# Mutating a minibinder against holo-[acyl-carrier-protein] synthase

A tyrosine at the start of a strand marks this site on holo-[acyl-carrier-protein] synthase, offering a binder both a ring to lean on and a hydrogen-bonding partner.

Target sequence: MKGIGIDIIEIGRIKDAVNNYGEKFLRRVYSPTEIKYCTRQKAYRIPELAVRFAAKEAYSKAMGTGIKGFGRSNRGLEWQDIEIVNNQDGKPHLSFQGKILDNVQVSLSHSRDYAVASVYVES

Starting minibinder, 76 residues: SSFSIDIKIDGDDFKLLVEGDKTYVYKSSDDSDYSKAYELGEDEKVEISGDTLTFKFIINGETITHTQSVPDFKKQ

Predicted complex (target, then binder):
């Protein structure tokens, strides 16, 4: 049994990362499918990027593994191995290394300034 | 009936210990030293009702609410 992880981050942190690093940041954290999903009319949907960032951190916390940092840290899961995919109804699911995880429930929400994600791993 | 939840807020790691209708909070670096725990505020909560876990936090004056589906949580 892995457990539950929750991550709450400021949406502005993601906006700043996009403004300062652009595609370099996006390609390090998100899959091409996620970037396309979070882009509308040639603009990034920052809150959608933020909740997906938080979801990947929440998953690594639920698994007890951590996730790789951007600097010299290379412990933990790879950002690109974790993908949030939406089904036809818009419900988010978590994919790891290309496989949808049936035992994992993910929840995404945001307020004005914060993105929230949680991940529950069933045994 | 009690459970714990690991949560990260703005880069800081915390543990929530939920006991009955009270929730205690401490930083993960405190090595489970419950003498450093404090209760959530009166306007905050963490609770499970049915298969739904509900969070309500106040961060920098902003109320954050969130729900998570936790099927069979008590059977784990």
């Amino acid at each position: 049994m892995k457990g539950i992880g929750i991550d709450i981050i400021e949406i502005g942190r993601i906006k700043d990362a996009v403004n300062n690093y652009g595609e370099k940041f996006l390609r390090r954290v998100y899959s091409p499918t996620e970037i396309k999903y979070c882009t509308r009319q040639k603009a990034y949907r920052i809150p959608e990027l933020a909740v997906r960032f938080a979801a990947k951190e929440a998953y690594s916390k639920a698994m007890g593994t951590g996730i790789k940092g951007f600097g010299r840290s290379n412990r933990g899961l790879e950002w690109q191995d974790i993908e949030i995919v939406n089904n036809q109804d818009g419900k988010p699911h978590l994919s790891f290394q290309g496989k949808i995880l049936d035992n994992v429930q993910v929840s995404l929400s945001h307020s004005r300034d914060y993105a929230v994600a949680s991940v529950y791993v069933e045994s | 009936s009690s459970f714990s939840i690991d949560i990260k807020i703005d880069g800081d790691d915390f543990k929530l210990l939920v006991e009955g209708d009270k929730t205690y909070v401490y930083k993960s670096s405190d090595d489970s030293d419950y003498s450093k725990a404090y209760e959530l505020g009166e306007d905050e909560k963490v609770e499970i009702s049915g298969d739904t876990l509900t969070f309500k936090f106040i961060i920098n004056g902003e109320t954050i609410t969130h729900t998570q589906s936790v099927p069979d949580f008590k059977k784990q």

That tyrosine is target Y114. The binder's first strand pairs with the backbone of target I6 and I8, while its sixth strand runs from target Y114 toward target Y120. Every structure here is predicted, and every outcome is computed from those structures rather than measured. Each candidate mutates the working design, the best so far. Residues belong to the binder unless marked as the target's.

## I7->A

I7, in the first strand, rests against target I6. Alanine is predicted to improve binding, and this candidate becomes the working design. A7 only grazes target I6 and K61, but D6 gains a backbone hydrogen bond with target I4, and Q68 bonds to the backbone of target V119. A smaller side chain probably lets the two proteins settle closer together.

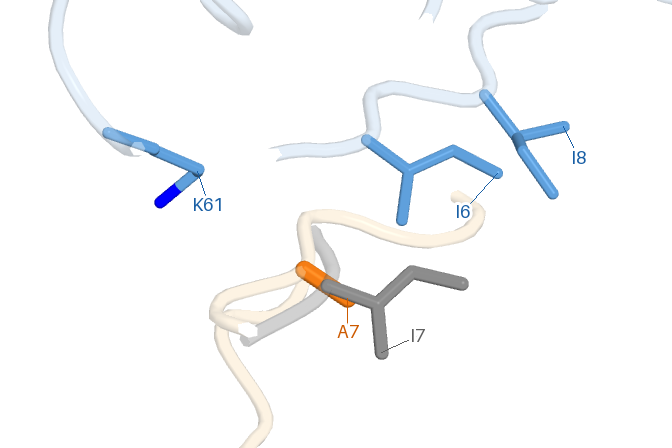
I7->A, with the old side chain in gray, the new one in orange and target I6, I8 and K61 in blue. Only one of the repeated predictions is pictured each time, with dashes for its possible hydrogen bonds; the discussion ignores those that don't recur across predictions.

## H66->D

In the sixth strand, H66 hydrogen-bonds to target S107, S109 and S118 and lies against target L108, V116 and A117. The candidate is predicted to bind worse. Aspartate still reaches target S107, S118 and V116 but loses the others, suggesting that it is too short to replace the ring.

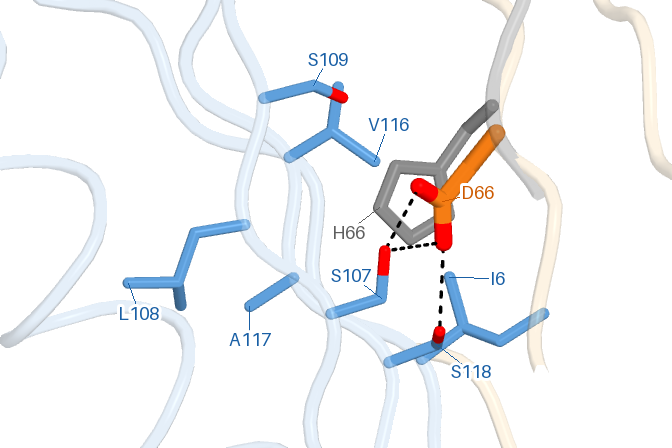
H66->D among target S107, S109, V116 and S118.

## D13->Q and F73->M

D13, in the second strand, forms a salt bridge with target K61; the loop residue F73 touches target I4 and Y120 and bonds through its backbone to target K2. Predicted binding is about the same. Q13 merely brushes the lysine and M73 retains only target Y120, so the lost contacts appear dispensable.

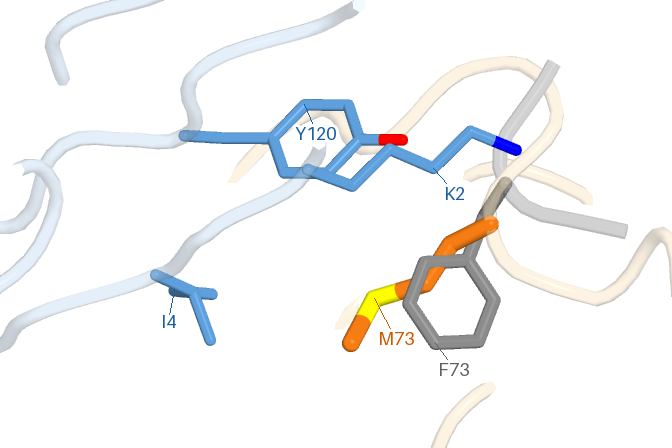
F73->M beside target K2, I4 and Y120.

## D10->N and D72->F

Both loop aspartates sit near like charges, D10 by target E10 and D72 by target E122, while their backbones bond to target I8 and K2, respectively. Replacing them makes no appreciable difference to predicted binding. N10 keeps its backbone bond and F72 meets target M1 and Y120, but F73 loses its packing. Gains and losses may cancel.

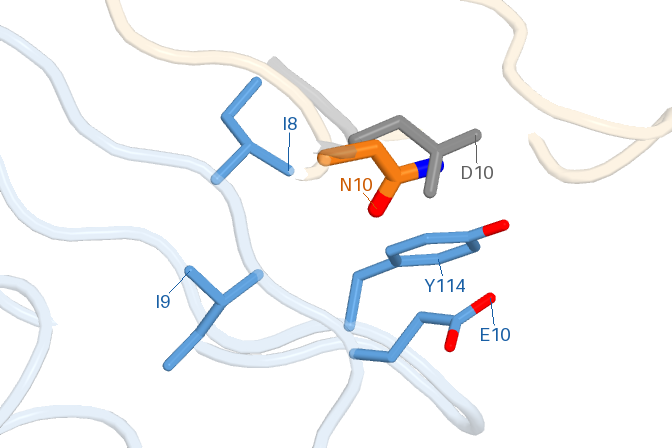
D10->N near target I8, E10 and Y114.

## D6->R

D6, in the first strand, pairs with the backbone of target I4 and I6 and touches target K61. With the charge reversed, the candidate is predicted to bind about as well. Arginine makes the same contacts, as expected of a position that works mainly through its backbone.

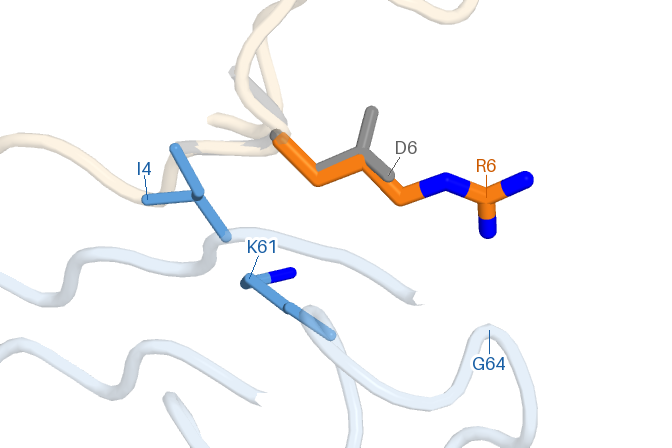
D6->R with target I4, K61 and G64.

## G11->I and S69->N

G11, in a loop, has no lasting contact with the target, and S69, in the sixth strand, skims target Q105 and Y120. Predicted binding holds steady. D10 gains a salt bridge with target R13, but both new side chains remain at the fringe, probably burying too little to matter.

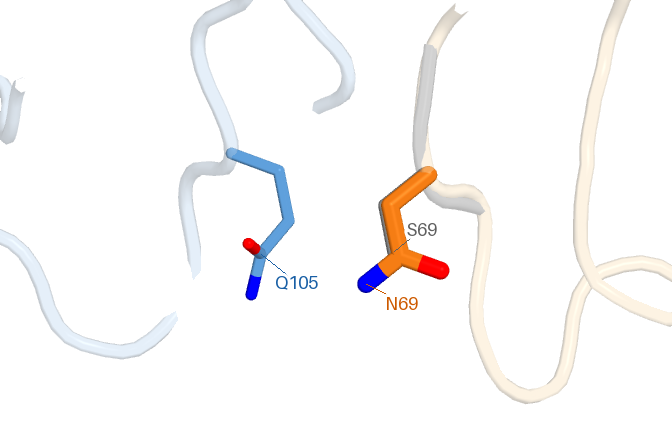
S69->N next to target Q105.

## D6->P and Q68->L

D6 pairs with target I4 and I6, while Q68, in the sixth strand, hydrogen-bonds to target S118 and the backbone of target Q105 and V119. These mutations are predicted to leave binding much as it is. Proline, lacking an amide hydrogen, loses the bond to target I4. Leucine lies across target Q105 to S107 and S118 to Y120, and that packing may offset the missing hydrogen bonds.

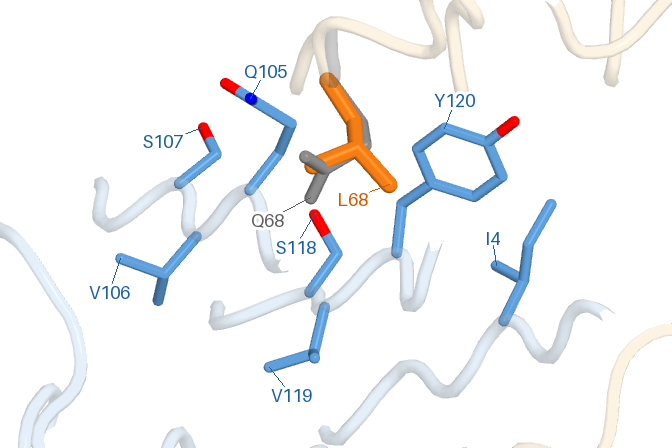
Q68->L amid target Q105, S107, S118, V119 and Y120.

## D72->N

D72 bonds through its backbone to target K2 and sits close to the acidic target E122. No real change in binding is predicted. Asparagine hydrogen-bonds to that glutamate instead, an exchange that seems to be worth little at the edge of the interface.

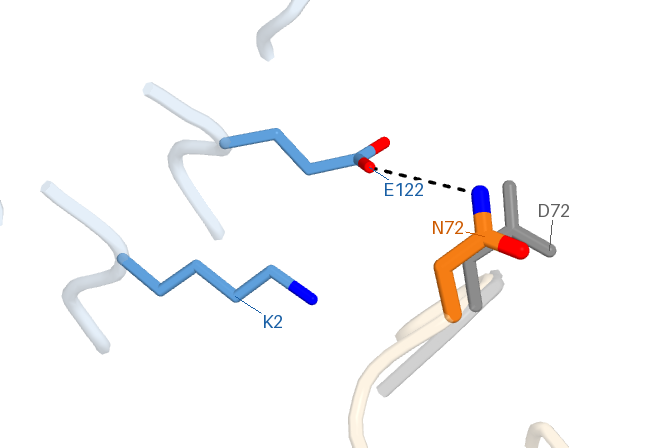
D72->N with target K2 and E122.

## L53->R

L53, in the fifth strand, leans on target I4. Arginine is predicted to weaken binding greatly. The candidate cannot be placed reliably on the target, so there are no new contacts to interpret. A charge here plausibly disrupts either the hydrophobic contact or the binder's own fold.

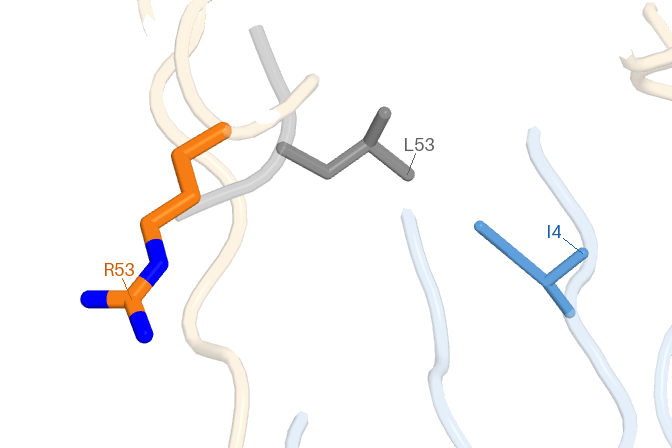
L53->R beside target I4.

## H66->F

H66 sits among target S107, S109 and S118, hydrogen-bonding to each. Swapping its ring for phenylalanine's is predicted to impair binding. F66 touches target I6, V116 and S118 but cannot make those bonds. Together with the aspartate result, this suggests that the site favors histidine's combination of shape and polarity.

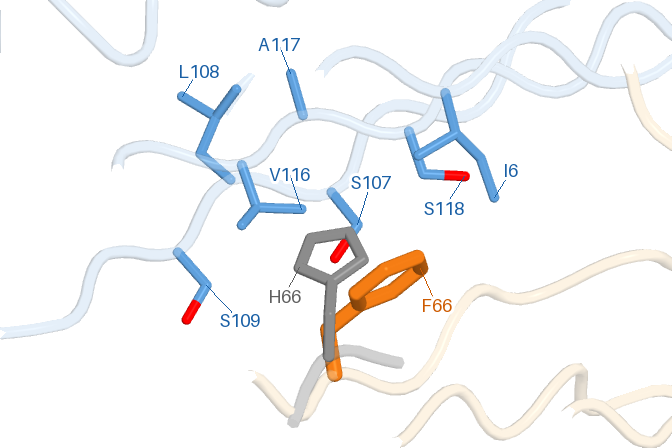
H66->F with target I6, S107, S109, V116 and S118.

## A7->W and V70->I

A7 makes only glancing contact with target I6 and K61, and the loop residue V70 rests on target Y120. This candidate is predicted to bind far worse. W7 presses on target I6 and I70 keeps the tyrosine, but D6 and K8 lose backbone bonds to target I4 and I6. Tryptophan probably pries the paired strands apart, although neither mutation is tested alone.

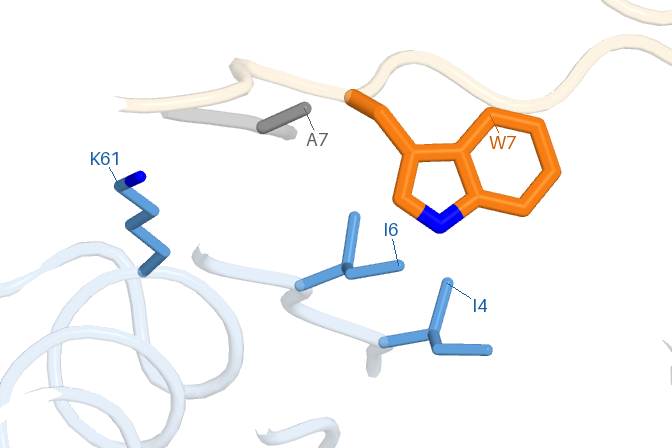
A7->W near target I4, I6 and K61.

## F55->W

F55, in the fifth strand, covers target I6. The larger ring is predicted to weaken binding. W55 also reaches target I8 and V116, but F57 loses its hold on target I8. The added contacts seem to come at the price of crowding a neighbor.

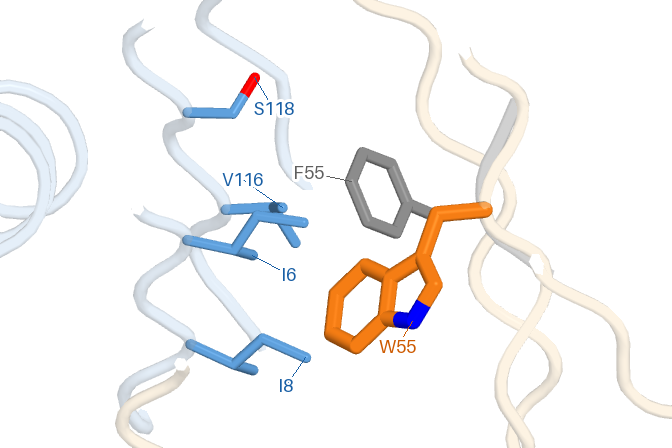
F55->W among target I6, I8, V116 and S118.

## F55->R

Here the phenylalanine against target I6 gives way to a charged side chain. The mutation is predicted to impair binding severely, and no dependable model of the complex emerges. The likely cause is the cost of burying a charge in nonpolar surroundings.

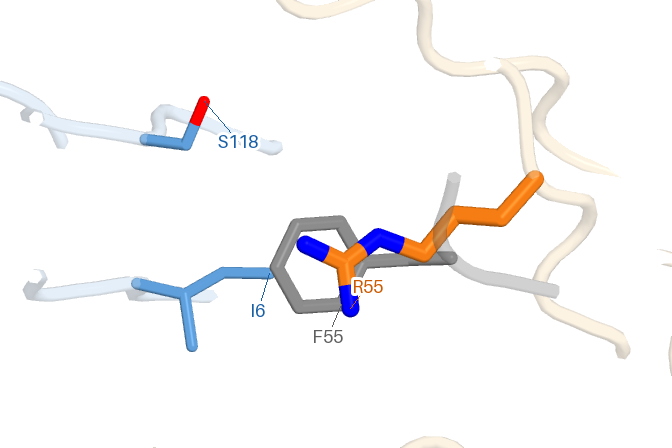
F55->R with target I6 and S118.

## F55->I

A branched aliphatic side chain now replaces the ring on target I6. The candidate is predicted to bind about as well as the working design. I55 preserves that contact. Across these substitutions, position 55 appears to need moderate hydrophobic bulk, with an aromatic ring optional.

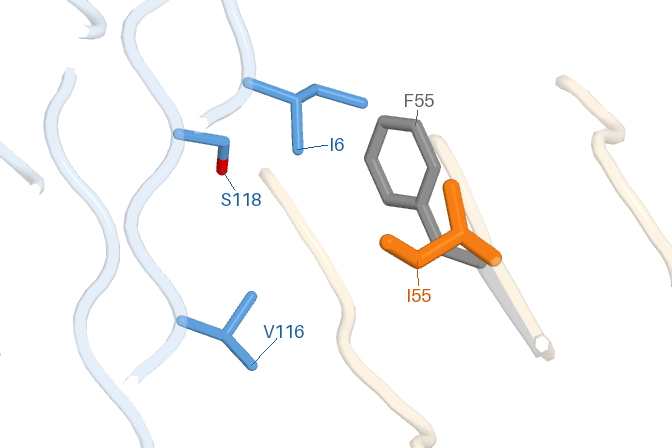
F55->I beside target I6, V116 and S118.

## A7->L and N60->K

A7 lies just within reach of target I6 and K61, while N60, in a loop, hydrogen-bonds to target Y114. Together the mutations are predicted to weaken binding. L7 contacts target I6 and I8, K60 trades the tyrosine for a salt bridge with target E10, and D6 loses its backbone bond to target I4. Either mutation could be responsible.

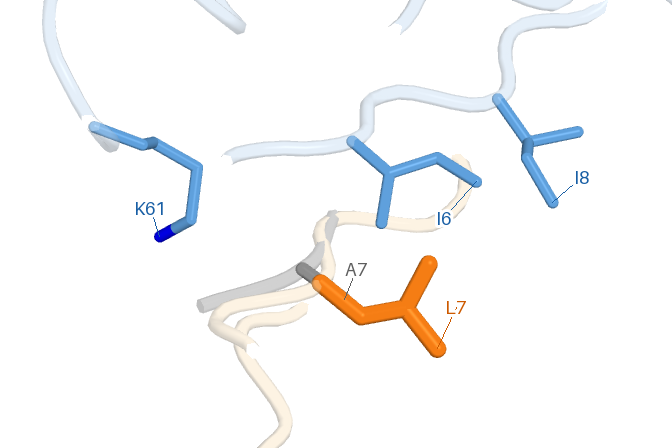
A7->L with target I6, I8 and K61.

## A7->L and T67->K

A7 grazes target I6 and K61, and T67, in the sixth strand, bonds through its backbone to target S107. The resulting design is predicted to bind worse. K67 keeps that bond, and L7 again meets target I6 and I8. Leucine is common to this candidate and the previous one, which points to bulk at position 7 without isolating it.

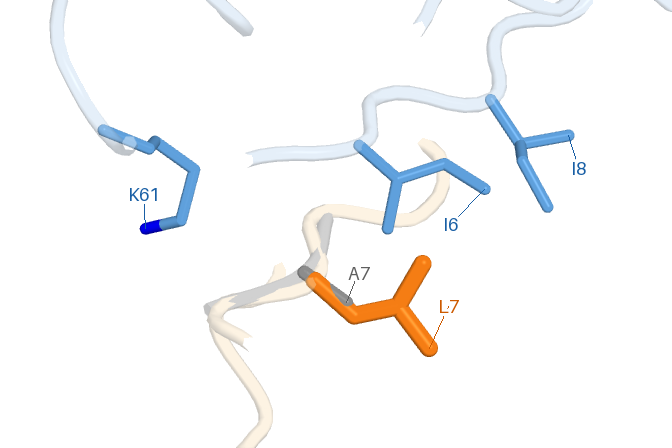
A7->L alongside target I6, I8 and K61.

## E62->K and S69->V

E62, in the sixth strand, hydrogen-bonds to target S111 and the backbone of target R112 and D113, and touches target Y114; S69 skims target Q105 and Y120. Predicted binding is essentially unchanged. K62 gives up those bonds and sits near the positive target R112, but a new salt bridge with target D113 may compensate. V69 stays peripheral.

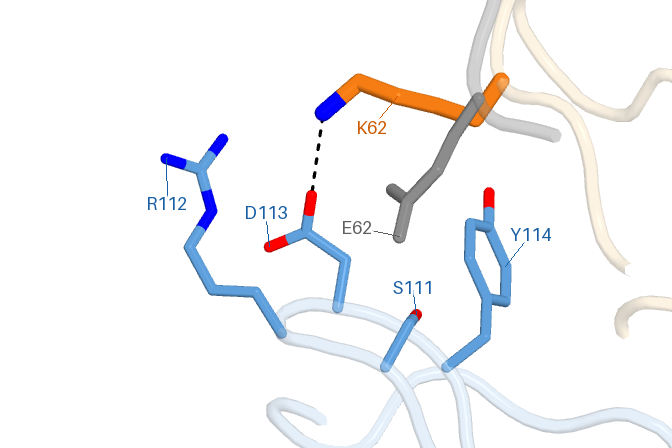
E62->K by target S111, R112, D113 and Y114.

## D10->I and I59->L

D10 pairs with the backbone of target I8 and holds its charge near target E10, while I59, in the fifth strand, touches target I8 and Y114. The pair is predicted to strengthen binding, and both mutations join the working design. I10 keeps the backbone bond and now nestles against target E10 and Y114; L59 has the same partners as before. Trading repulsion for packing is a plausible explanation, especially as the earlier candidate with a neutral N10 brings no gain. Still, a contribution from L59 cannot be excluded.

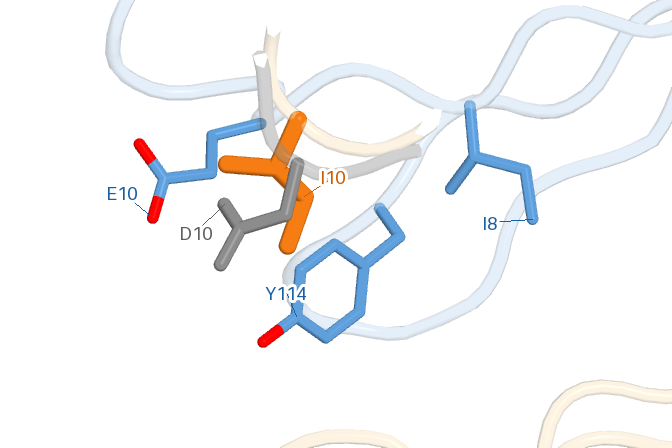
D10->I with target I8, E10 and Y114.

## Q68->L

In the updated working design, Q68 still hydrogen-bonds to target S118 and the backbone of target Q105 and V119. Leucine alone is predicted to neither improve nor impair binding, and it is not kept. It again spreads over both target strands, and H66 gains a bond to target S107. Packing and hydrogen bonding appear roughly interchangeable at position 68.

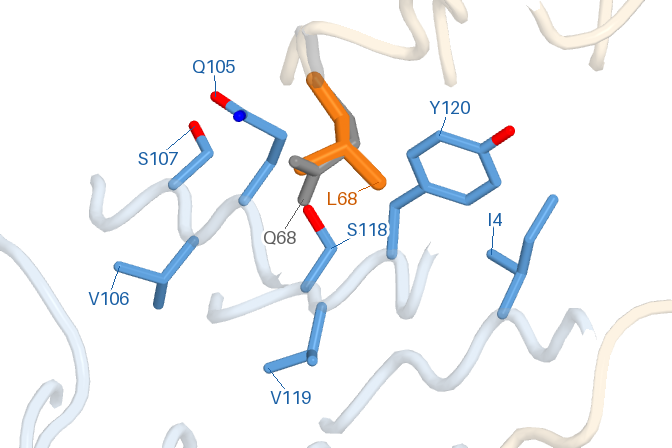
Q68->L among target Q105, V106, S107, S118 and Y120.

## The final design

The best design carries I7->A, D10->I and I59->L. It is predicted to bind far better than the starting minibinder, and its interface is modeled with confidence.

Final sequence: SSFSIDAKIIGDDFKLLVEGDKTYVYKSSDDSDYSKAYELGEDEKVEISGDTLTFKFILNGETITHTQSVPDFKKQ

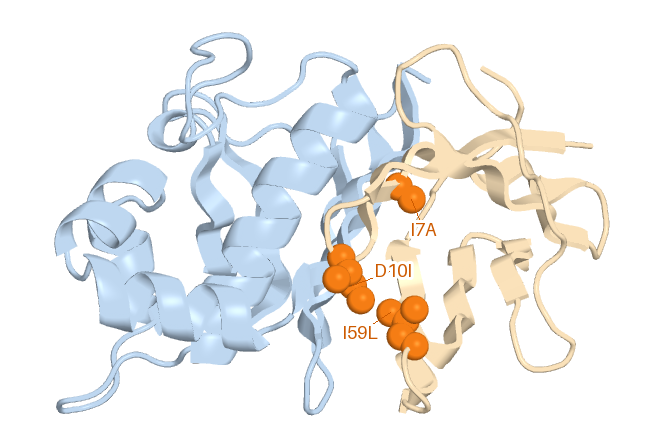
The whole final complex, with the target in pale blue, the binder in pale orange and the side chains that differ from the start as orange spheres.

## What this target wants from a binder

The predictions favor a first strand that pairs closely with target I4, I6 and I8 through the backbone of binder positions 6, 8 and 10. Position 6 tolerates very different side chains, whereas position 7 does best small: alanine beats isoleucine, and every candidate with leucine or tryptophan there is predicted to bind worse than its alanine parent.

Those target isoleucines also call for a hydrophobic cover, supplied by L53, F55, F57 and L59, with I10, L59 and I64 gathered around target Y114. Among target S107, S109 and S118, the favored residue is histidine at position 66, which both packs and hydrogen-bonds. Position 68 accepts glutamine or leucine, and the changes tried at 13, 62, 69, 72 and 73 come with little predicted effect.

The predictions argue against bulk at position 7, arginine at 53 or 55, tryptophan at 55, and aspartate or phenylalanine at 66.